Nanobody mutants against MqsR

The target is the mRNA interferase MqsR from Oxalobacteraceae: MTNYITPTHDLAQMIALIKQDKYKTTKVAREGATQLGLTHDEMIAVVVDLPRVGKFYKTMESDNNPGHWMDVYHTQTQAGADVYLKLMIQNGVLIVSFKEL

The starting binder is a nanobody: QVQLVESGGGSVQAGGSLRLSCAASGNISSIYDLGWFRQGPGKEREGVASINWSTGNTYYTDSVKGRFTISQDNAKNTIYLQMNSLKPEDTAMYFCAGRNLKVGSNGNPTIKSYWGRGTQVTVSS

This is the structural model for those sequences.
Amino acid sequence: MTNYITPTHDLAQMIALIKQDKYKTTKVAREGATQLGLTHDEMIAVVVDLPRVGKFYKTMESDNNPGHWMDVYHTQTQAGADVYLKLMIQNGVLIVSFKEL
Amino acid sequence: QVQLVESGGGSVQAGGSLRLSCAASGNISSIYDLGWFRQGPGKEREGVASINWSTGNTYYTDSVKGRFTISQDNAKNTIYLQMNSLKPEDTAMYFCAGRNLKVGSNGNPTIKSYWGRGTQVTVSS
Repeated sequence: MTNYITPTHDLAQMIALIKQDKYKTTKVAREGATQLGLTHDEMIAVVVDLPRVGKFYKTMESDNNPGHWMDVYHTQTQAGADVYLKLMIQNGVLIVSFKEL
Repeated sequence: QVQLVESGGGSVQAGGSLRLSCAASGNISSIYDLGWFRQGPGKEREGVASINWSTGNTYYTDSVKGRFTISQDNAKNTIYLQMNSLKPEDTAMYFCAGRNLKVGSNGNPTIKSYWGRGTQVTVSS
């Protein structure tokens, strides 16, 4: 699989949309946050803190939706757990994955 | 359609330098980014460096940071890869790749990608 090293989505735009409550989470992302011991609000706080803490890792095309790309960041929870965080713009922001590295 | 044409490949000894060029033509009004990928013998294709067309932001894979520099000439729709301090492990076919972005009325982006034919870089010890 060929991964691009340039983000697909503007991070500041994604954060602005999330702060306007224009976002959704997948079941997989919610389960991953729960496994890390985070409440919903704590999970969203980690996502909103991406500009300060996160490091862009890769962008990848969806196998099921050609032409739609998802950005992956590595970041940390407040407690210091390393997180793999995948998100995209799709009718607001879709938080696709949130899981421990 | 978008056409990407690479040039500047060749053979050098370790420690040497090369400069690759990639000229974009055709329907280029929606270019989102351009960049370089490489594929060495028996390896998967990997991203090397890329540049966001509108912002000029650059991105590099860790193994080339400090040695390679990507730049753009917007007037010529061309990007360059200056490769310094070359190592034998940099030997690969180097491909220019680009992505066009279309944003729908609902704000949802879609991407179409384009690839050049590649140019060979060989670094001997």

The site combines the target's N-terminal stretch, T2 to H9, with two patches, P66 to W69 and I89 to N91, and nearby strand residues K55, T59 and E61. All structures and effects on binding here come from computation, not experiment. Numbering is sequential along each chain, with no antibody scheme, and residues belong to the binder unless marked as the target's. Each mutant is made from and compared with the template, the best design so far, which carries on unless replaced.

1. Y32Q and I111D. In CDR1, Y32 packs on target T8 and hydrogen-bonds to the target's P7 and T8 backbone. In CDR3, I111 rests on target T8 and W69 and pairs backbones with target G67. With both mutations in place, the binder is predicted to underperform the template by far. No reliable pose emerges. A carboxylate may be costly to bury against tryptophan, though either mutation could be responsible.

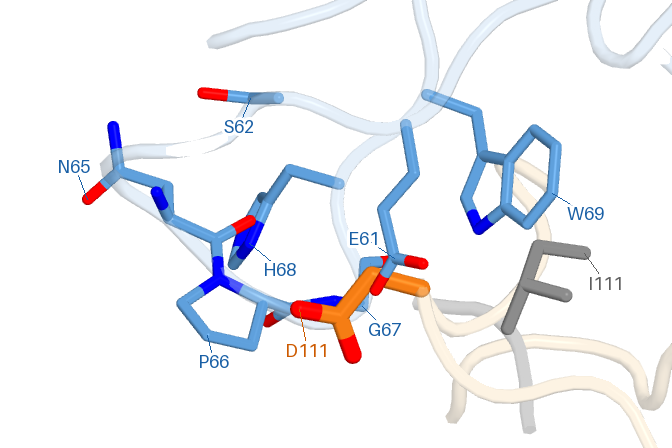
I111D overlaid on the template's pose near target G67, H68 and W69, with the old side chain gray, the new one orange and the target blue. Each close-up shows one of several predicted models, with close polar atoms joined by dashes; the description keeps to bonds found in a majority of the models.

2. S50G and T110F. S50 in CDR2 hydrogen-bonds to target T6, and T110 in CDR3 packs on target H68. The mutant is a stronger predicted hit and becomes the template. G50 makes little contact, but D33 now hydrogen-bonds to target T6, and F110 covers target G67 as well as H68. The broader aromatic surface may outweigh a few contacts lost elsewhere.

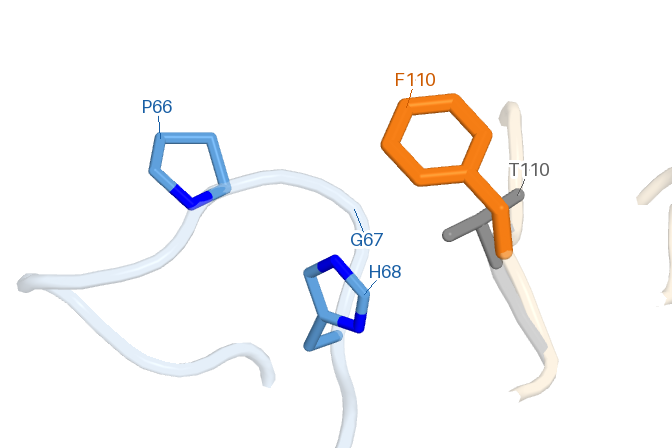
T110F beside target P66, G67 and H68.

3. D33N and I111V. D33 in CDR1 hydrogen-bonds to target T6, while I111 lies on target T8 and W69. Owing to this pair, the modelled complex weakens. N33 bonds to the target's P7 backbone instead, and V111 keeps target G67 and W69 but loses T8. Y32 also loses its bond to target T8, so a looser hold on that threonine may contribute.

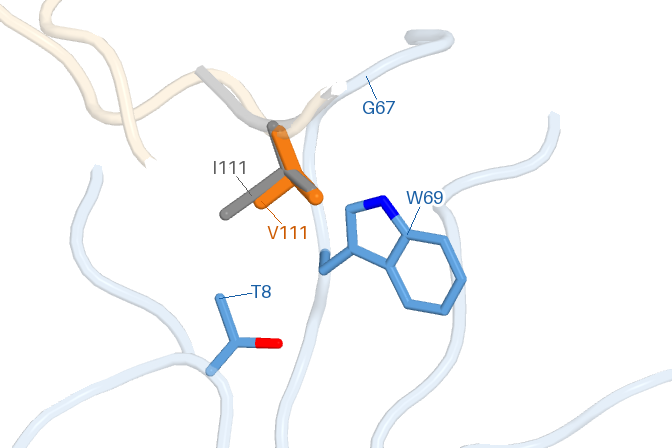
I111V with target T8, G67 and W69.

4. Y32Q and I111V. Both original residues pack on target T8, and Y32 also bonds to its backbone. On evaluation, the pair helps predicted binding, and this mutant becomes the template. Q32 keeps the backbone bond, V111 holds target G67 and W69, and D33 regains packing on target T6. These contacts do not readily explain the gain, but the result points to I111D and D33N as the likelier liabilities in mutants 1 and 3.

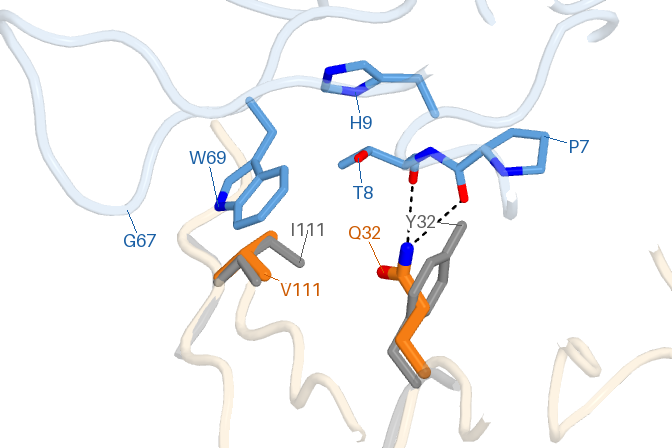
Y32Q and I111V around target P7, T8, G67 and W69.

5. N108F and P109L. In CDR3, N108 packs on target Q90 and hydrogen-bonds to the backbone and side chain of target N91. P109 packs on target I89, and its backbone bonds to target H68. With these mutations, the binder is expected to fall far below the template. F108 moves to target H68 and L109 to target T8 and H9. Phenylalanine cannot replace the amide's bonds, and losing proline may loosen the loop.

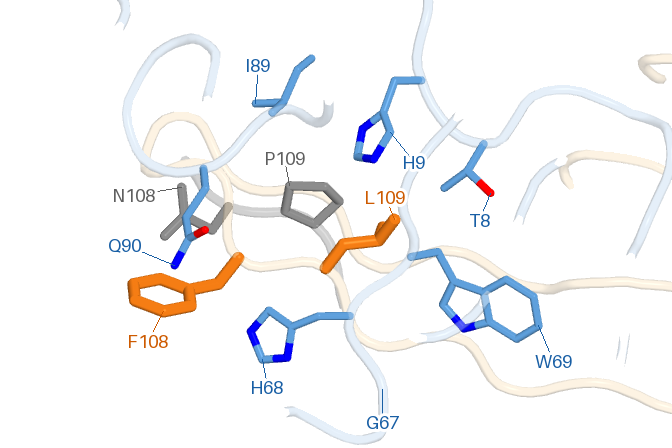
N108F and P109L among target T8, H9, H68, I89 and Q90.

6. N108Q and P109N. The same two residues, which hold target H68 and I89 to N91, receive polar replacements. The mutant is a much weaker predicted hit. Both new residues only graze the target around H68, and F110 loses its packing there. An amide at 108 is apparently not enough, since reach and loop shape probably matter too.

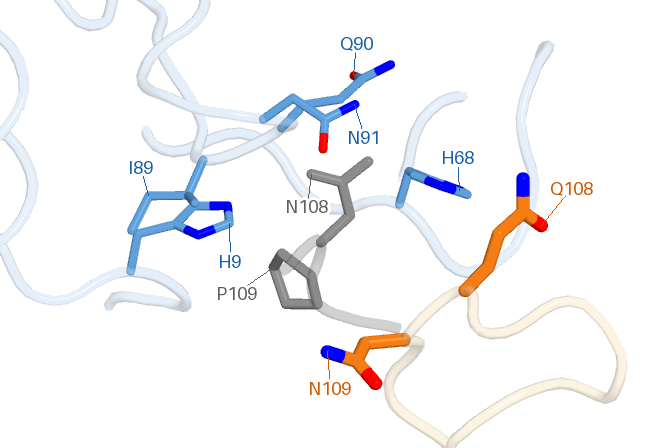
N108Q and P109N near target H68, I89, Q90 and N91.

7. D33N and G98P. D33 packs on target T6, and G98 in CDR3 brushes target Y4. Owing to these mutations, the computed complex weakens sharply. It has no dependable pose. Proline restricts the backbone and could displace neighbouring R99, although D33N is already suspect.

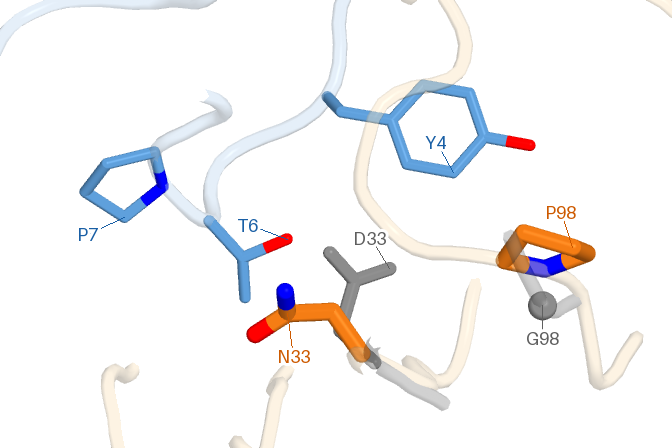
D33N and G98P overlaid on the template's pose near target Y4, T6 and P7.

8. N108Y and F110V. N108 holds target Q90 and N91, and F110 covers target G67 and H68. Evaluation shows the pair badly hurting predicted binding. V110 keeps both partners, but Y108 finds no lasting contact and P109 lets go of target H68 and I89. Losing the asparagine anchor may release this part of the loop.

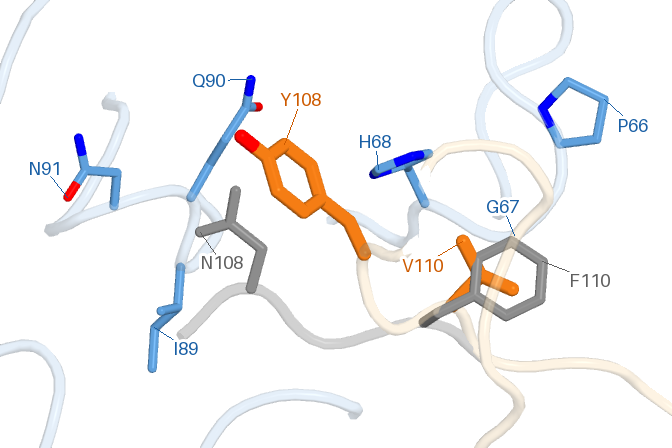
N108Y and F110V with target G67, H68, I89 and N91.

9. Q32E and N106H. Q32 bonds to the target's T8 backbone, while N106 in CDR3 scarcely reaches target N91. With both in place, the mutant is predicted to trail the template by a wide margin. No convincing pose is found. Charged glutamate cannot donate a side-chain hydrogen bond as glutamine can, and histidine adds bulk, so either could be the cause.

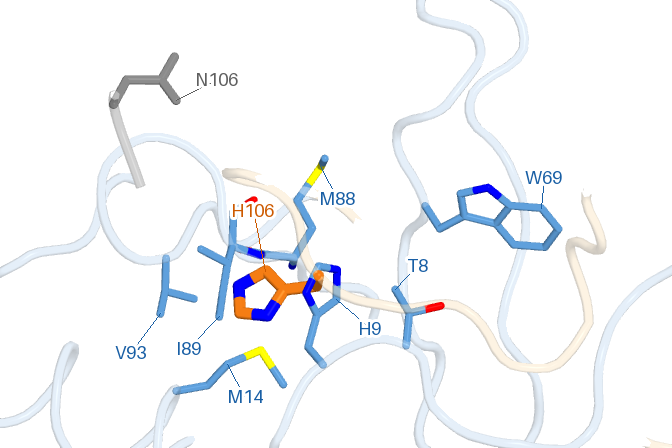
N106H overlaid on the template's pose near target H9, M88, I89 and V93.

10. Q32H and S113E. Q32 bonds to the target's T8 backbone, and S113 in CDR3 only skims target Y4. The mutant is a far stronger predicted hit and becomes the template. H32 keeps the bond and adds packing on target T8. E113 hydrogen-bonds to target Y4 and packs on target Y4 and W69, while framework R45 gains a bond to target T2. Together these gains seem to outweigh the like charge of target E61 near E113.

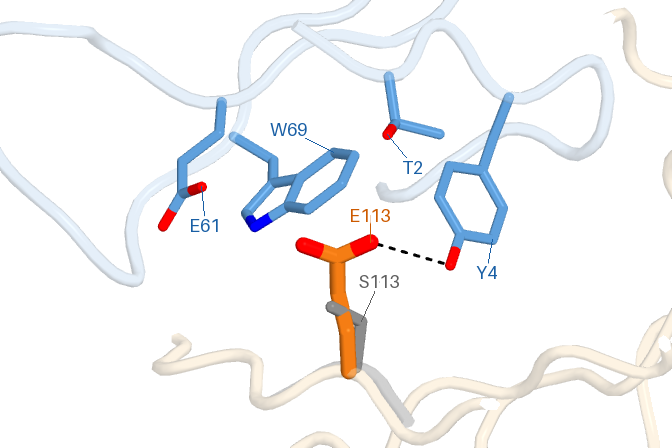
S113E among target T2, Y4, E61 and W69.

11. Y59F and V111I. Y59 in CDR2 lies along target I5, T6 and P7, and V111 contacts target G67 and W69. Owing to these small changes, the modelled complex weakens greatly. F59 keeps the same partners and I111 even adds target T8, so the contacts leave the loss unexplained.

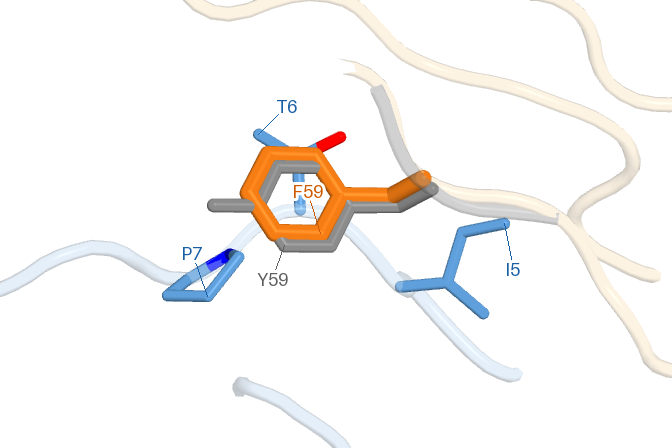
Y59F along target I5, T6 and P7.

12. R99T and P109H. R99 in CDR3 packs on target Y4 and W69 and hydrogen-bonds to target T8 and the T6 backbone. P109 contacts target H68 and I89. When evaluated, the pair severely hurts predicted binding. The model settles on no trustworthy pose. Threonine is probably too short to bridge arginine's partners, and the proline is gone as well.

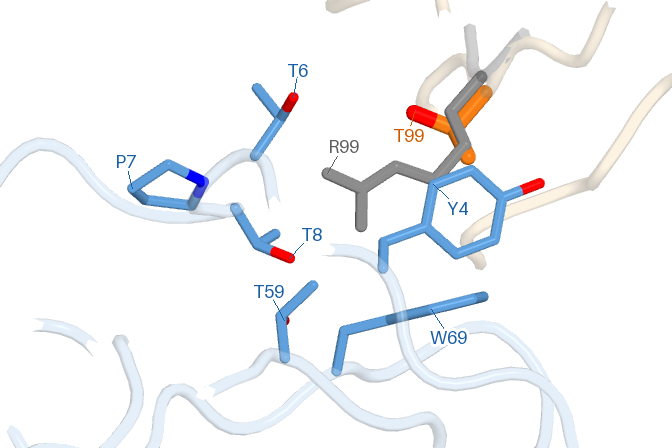
R99T overlaid on the template's pose near target Y4, T6, T8 and W69.

13. L101E and F110Q. L101 in CDR3 lightly touches target T8, and F110 packs on target G67 and H68. With these mutations, the binder is expected to do far worse than the template. E101 has no steady partner, Q110 retains only target H68, and P109 loses its backbone bond. Giving up the ring may leave this patch poorly covered, with nothing gained from the new charge.

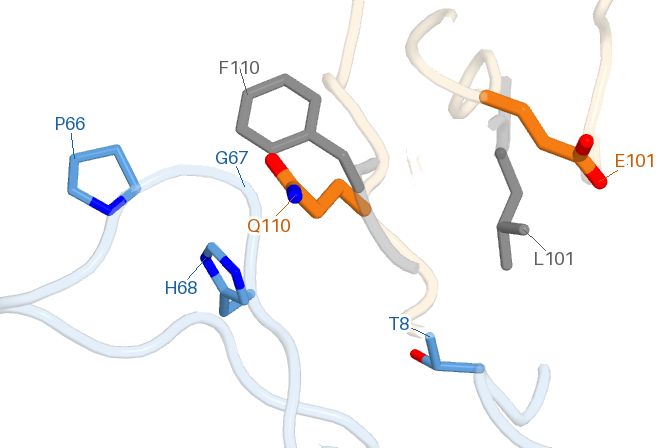
L101E and F110Q near target T8, G67 and H68.

14. G50E and G98F. G50 has only faint contact with target I5 and T6, as G98 has with target Y4. The mutant is a weaker predicted hit. E50 packs on and hydrogen-bonds to target I5 and T6, but F98 finds no stable contact and A97 leaves target Y4. Crowding, or the cost of burying a charge, may cancel the added bonds.

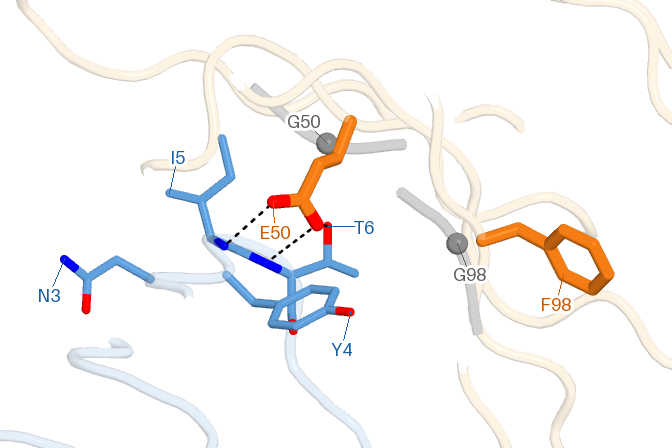
G50E and G98F beside target Y4, I5 and T6.

15. G50S and N108D. G50 sits just off target I5 and T6, and N108 bonds twice to target N91. Owing to the pair, the computed complex weakens. S50 regains its bond to target T6, but D108 keeps only the backbone bond to target N91, and A97 loses target Y4. Aspartate's lack of an amide donor is one plausible cause.

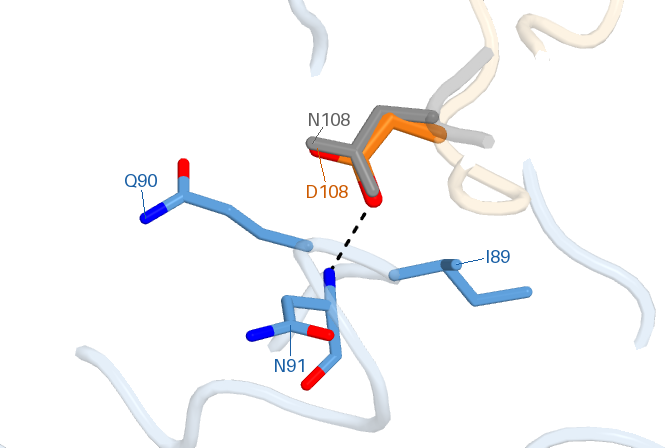
N108D with target I89, Q90 and N91.

16. Y59F and R99V. Y59 covers target I5 to P7, and R99 links target Y4, T6, T8 and W69. Evaluation finds that the pair greatly hurts predicted binding. The pose becomes uncertain. Valine lacks arginine's reach and hydrogen-bond donors, though Y59F also appears in the much weaker mutant 11.

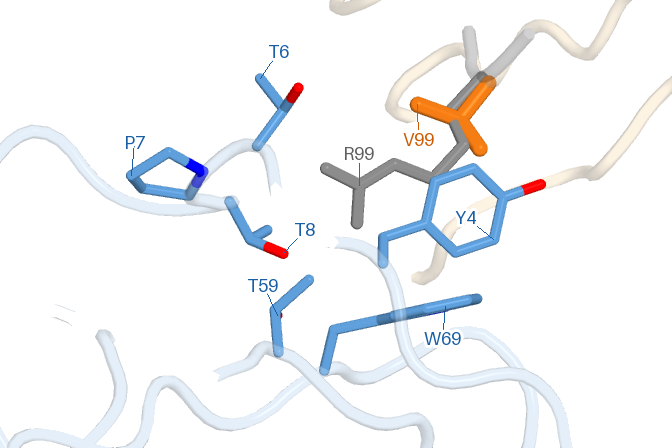
R99V overlaid on the template's pose near target Y4, T6, T8 and W69.

17. G50L and P109V. G50 grazes target I5 and T6, while P109 holds target H68 and I89. With both mutations, the binder is predicted to underperform the template heavily. L50 packs on target Y4 to T6 and V109 shifts to target H9, while H32 and D33 lose target T8 and T6. Leucine may push CDR1 away as CDR3 slips without its proline.

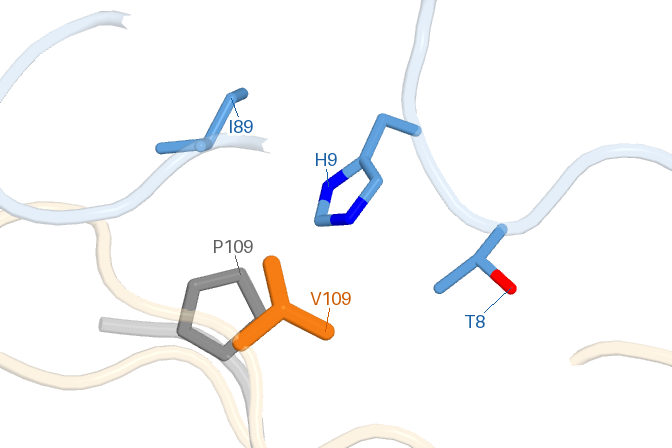
P109V near target T8, H9 and I89.

The best design is mutant 10, which carries Y32H, S50G, T110F, I111V and S113E. It has a confidently modelled interface and is predicted to bind far better than the start: QVQLVESGGGSVQAGGSLRLSCAASGNISSIHDLGWFRQGPGKEREGVAGINWSTGNTYYTDSVKGRFTISQDNAKNTIYLQMNSLKPEDTAMYFCAGRNLKVGSNGNPFVKEYWGRGTQVTVSS

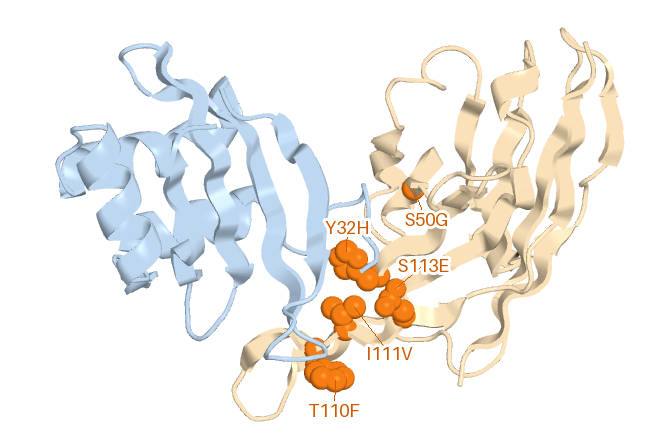
The final complex, with the target pale blue, the binder pale orange and side chains that differ from the start as orange spheres.

The predictions favor a binder that follows the target's N-terminal stretch while CDR3 holds the other two patches. Long, hydrogen-bonding R99 bridges target Y4, T6, T8 and W69. H32 offers target T8 both a ring and a hydrogen bond, D33 and Y59 cover target I5 to P7, and framework F37, R45 and W115 meet target T2. In CDR3, the preferred pattern is a short amide at 108 for target N91, proline at 109 for target I89, an aromatic at 110 over target G67 and H68, and a small hydrophobe at 111 on target W69. Glutamate at 113 reaches target Y4.

The predictions disfavor replacing R99, N108 or P109, adding side chains at G50 or G98, placing acids at 32, 101 or 111, and making the seemingly mild swaps D33N and Y59F. Since every mutant carries two mutations, each single-position preference is an inference, and extra contacts alone do not ensure better predicted binding.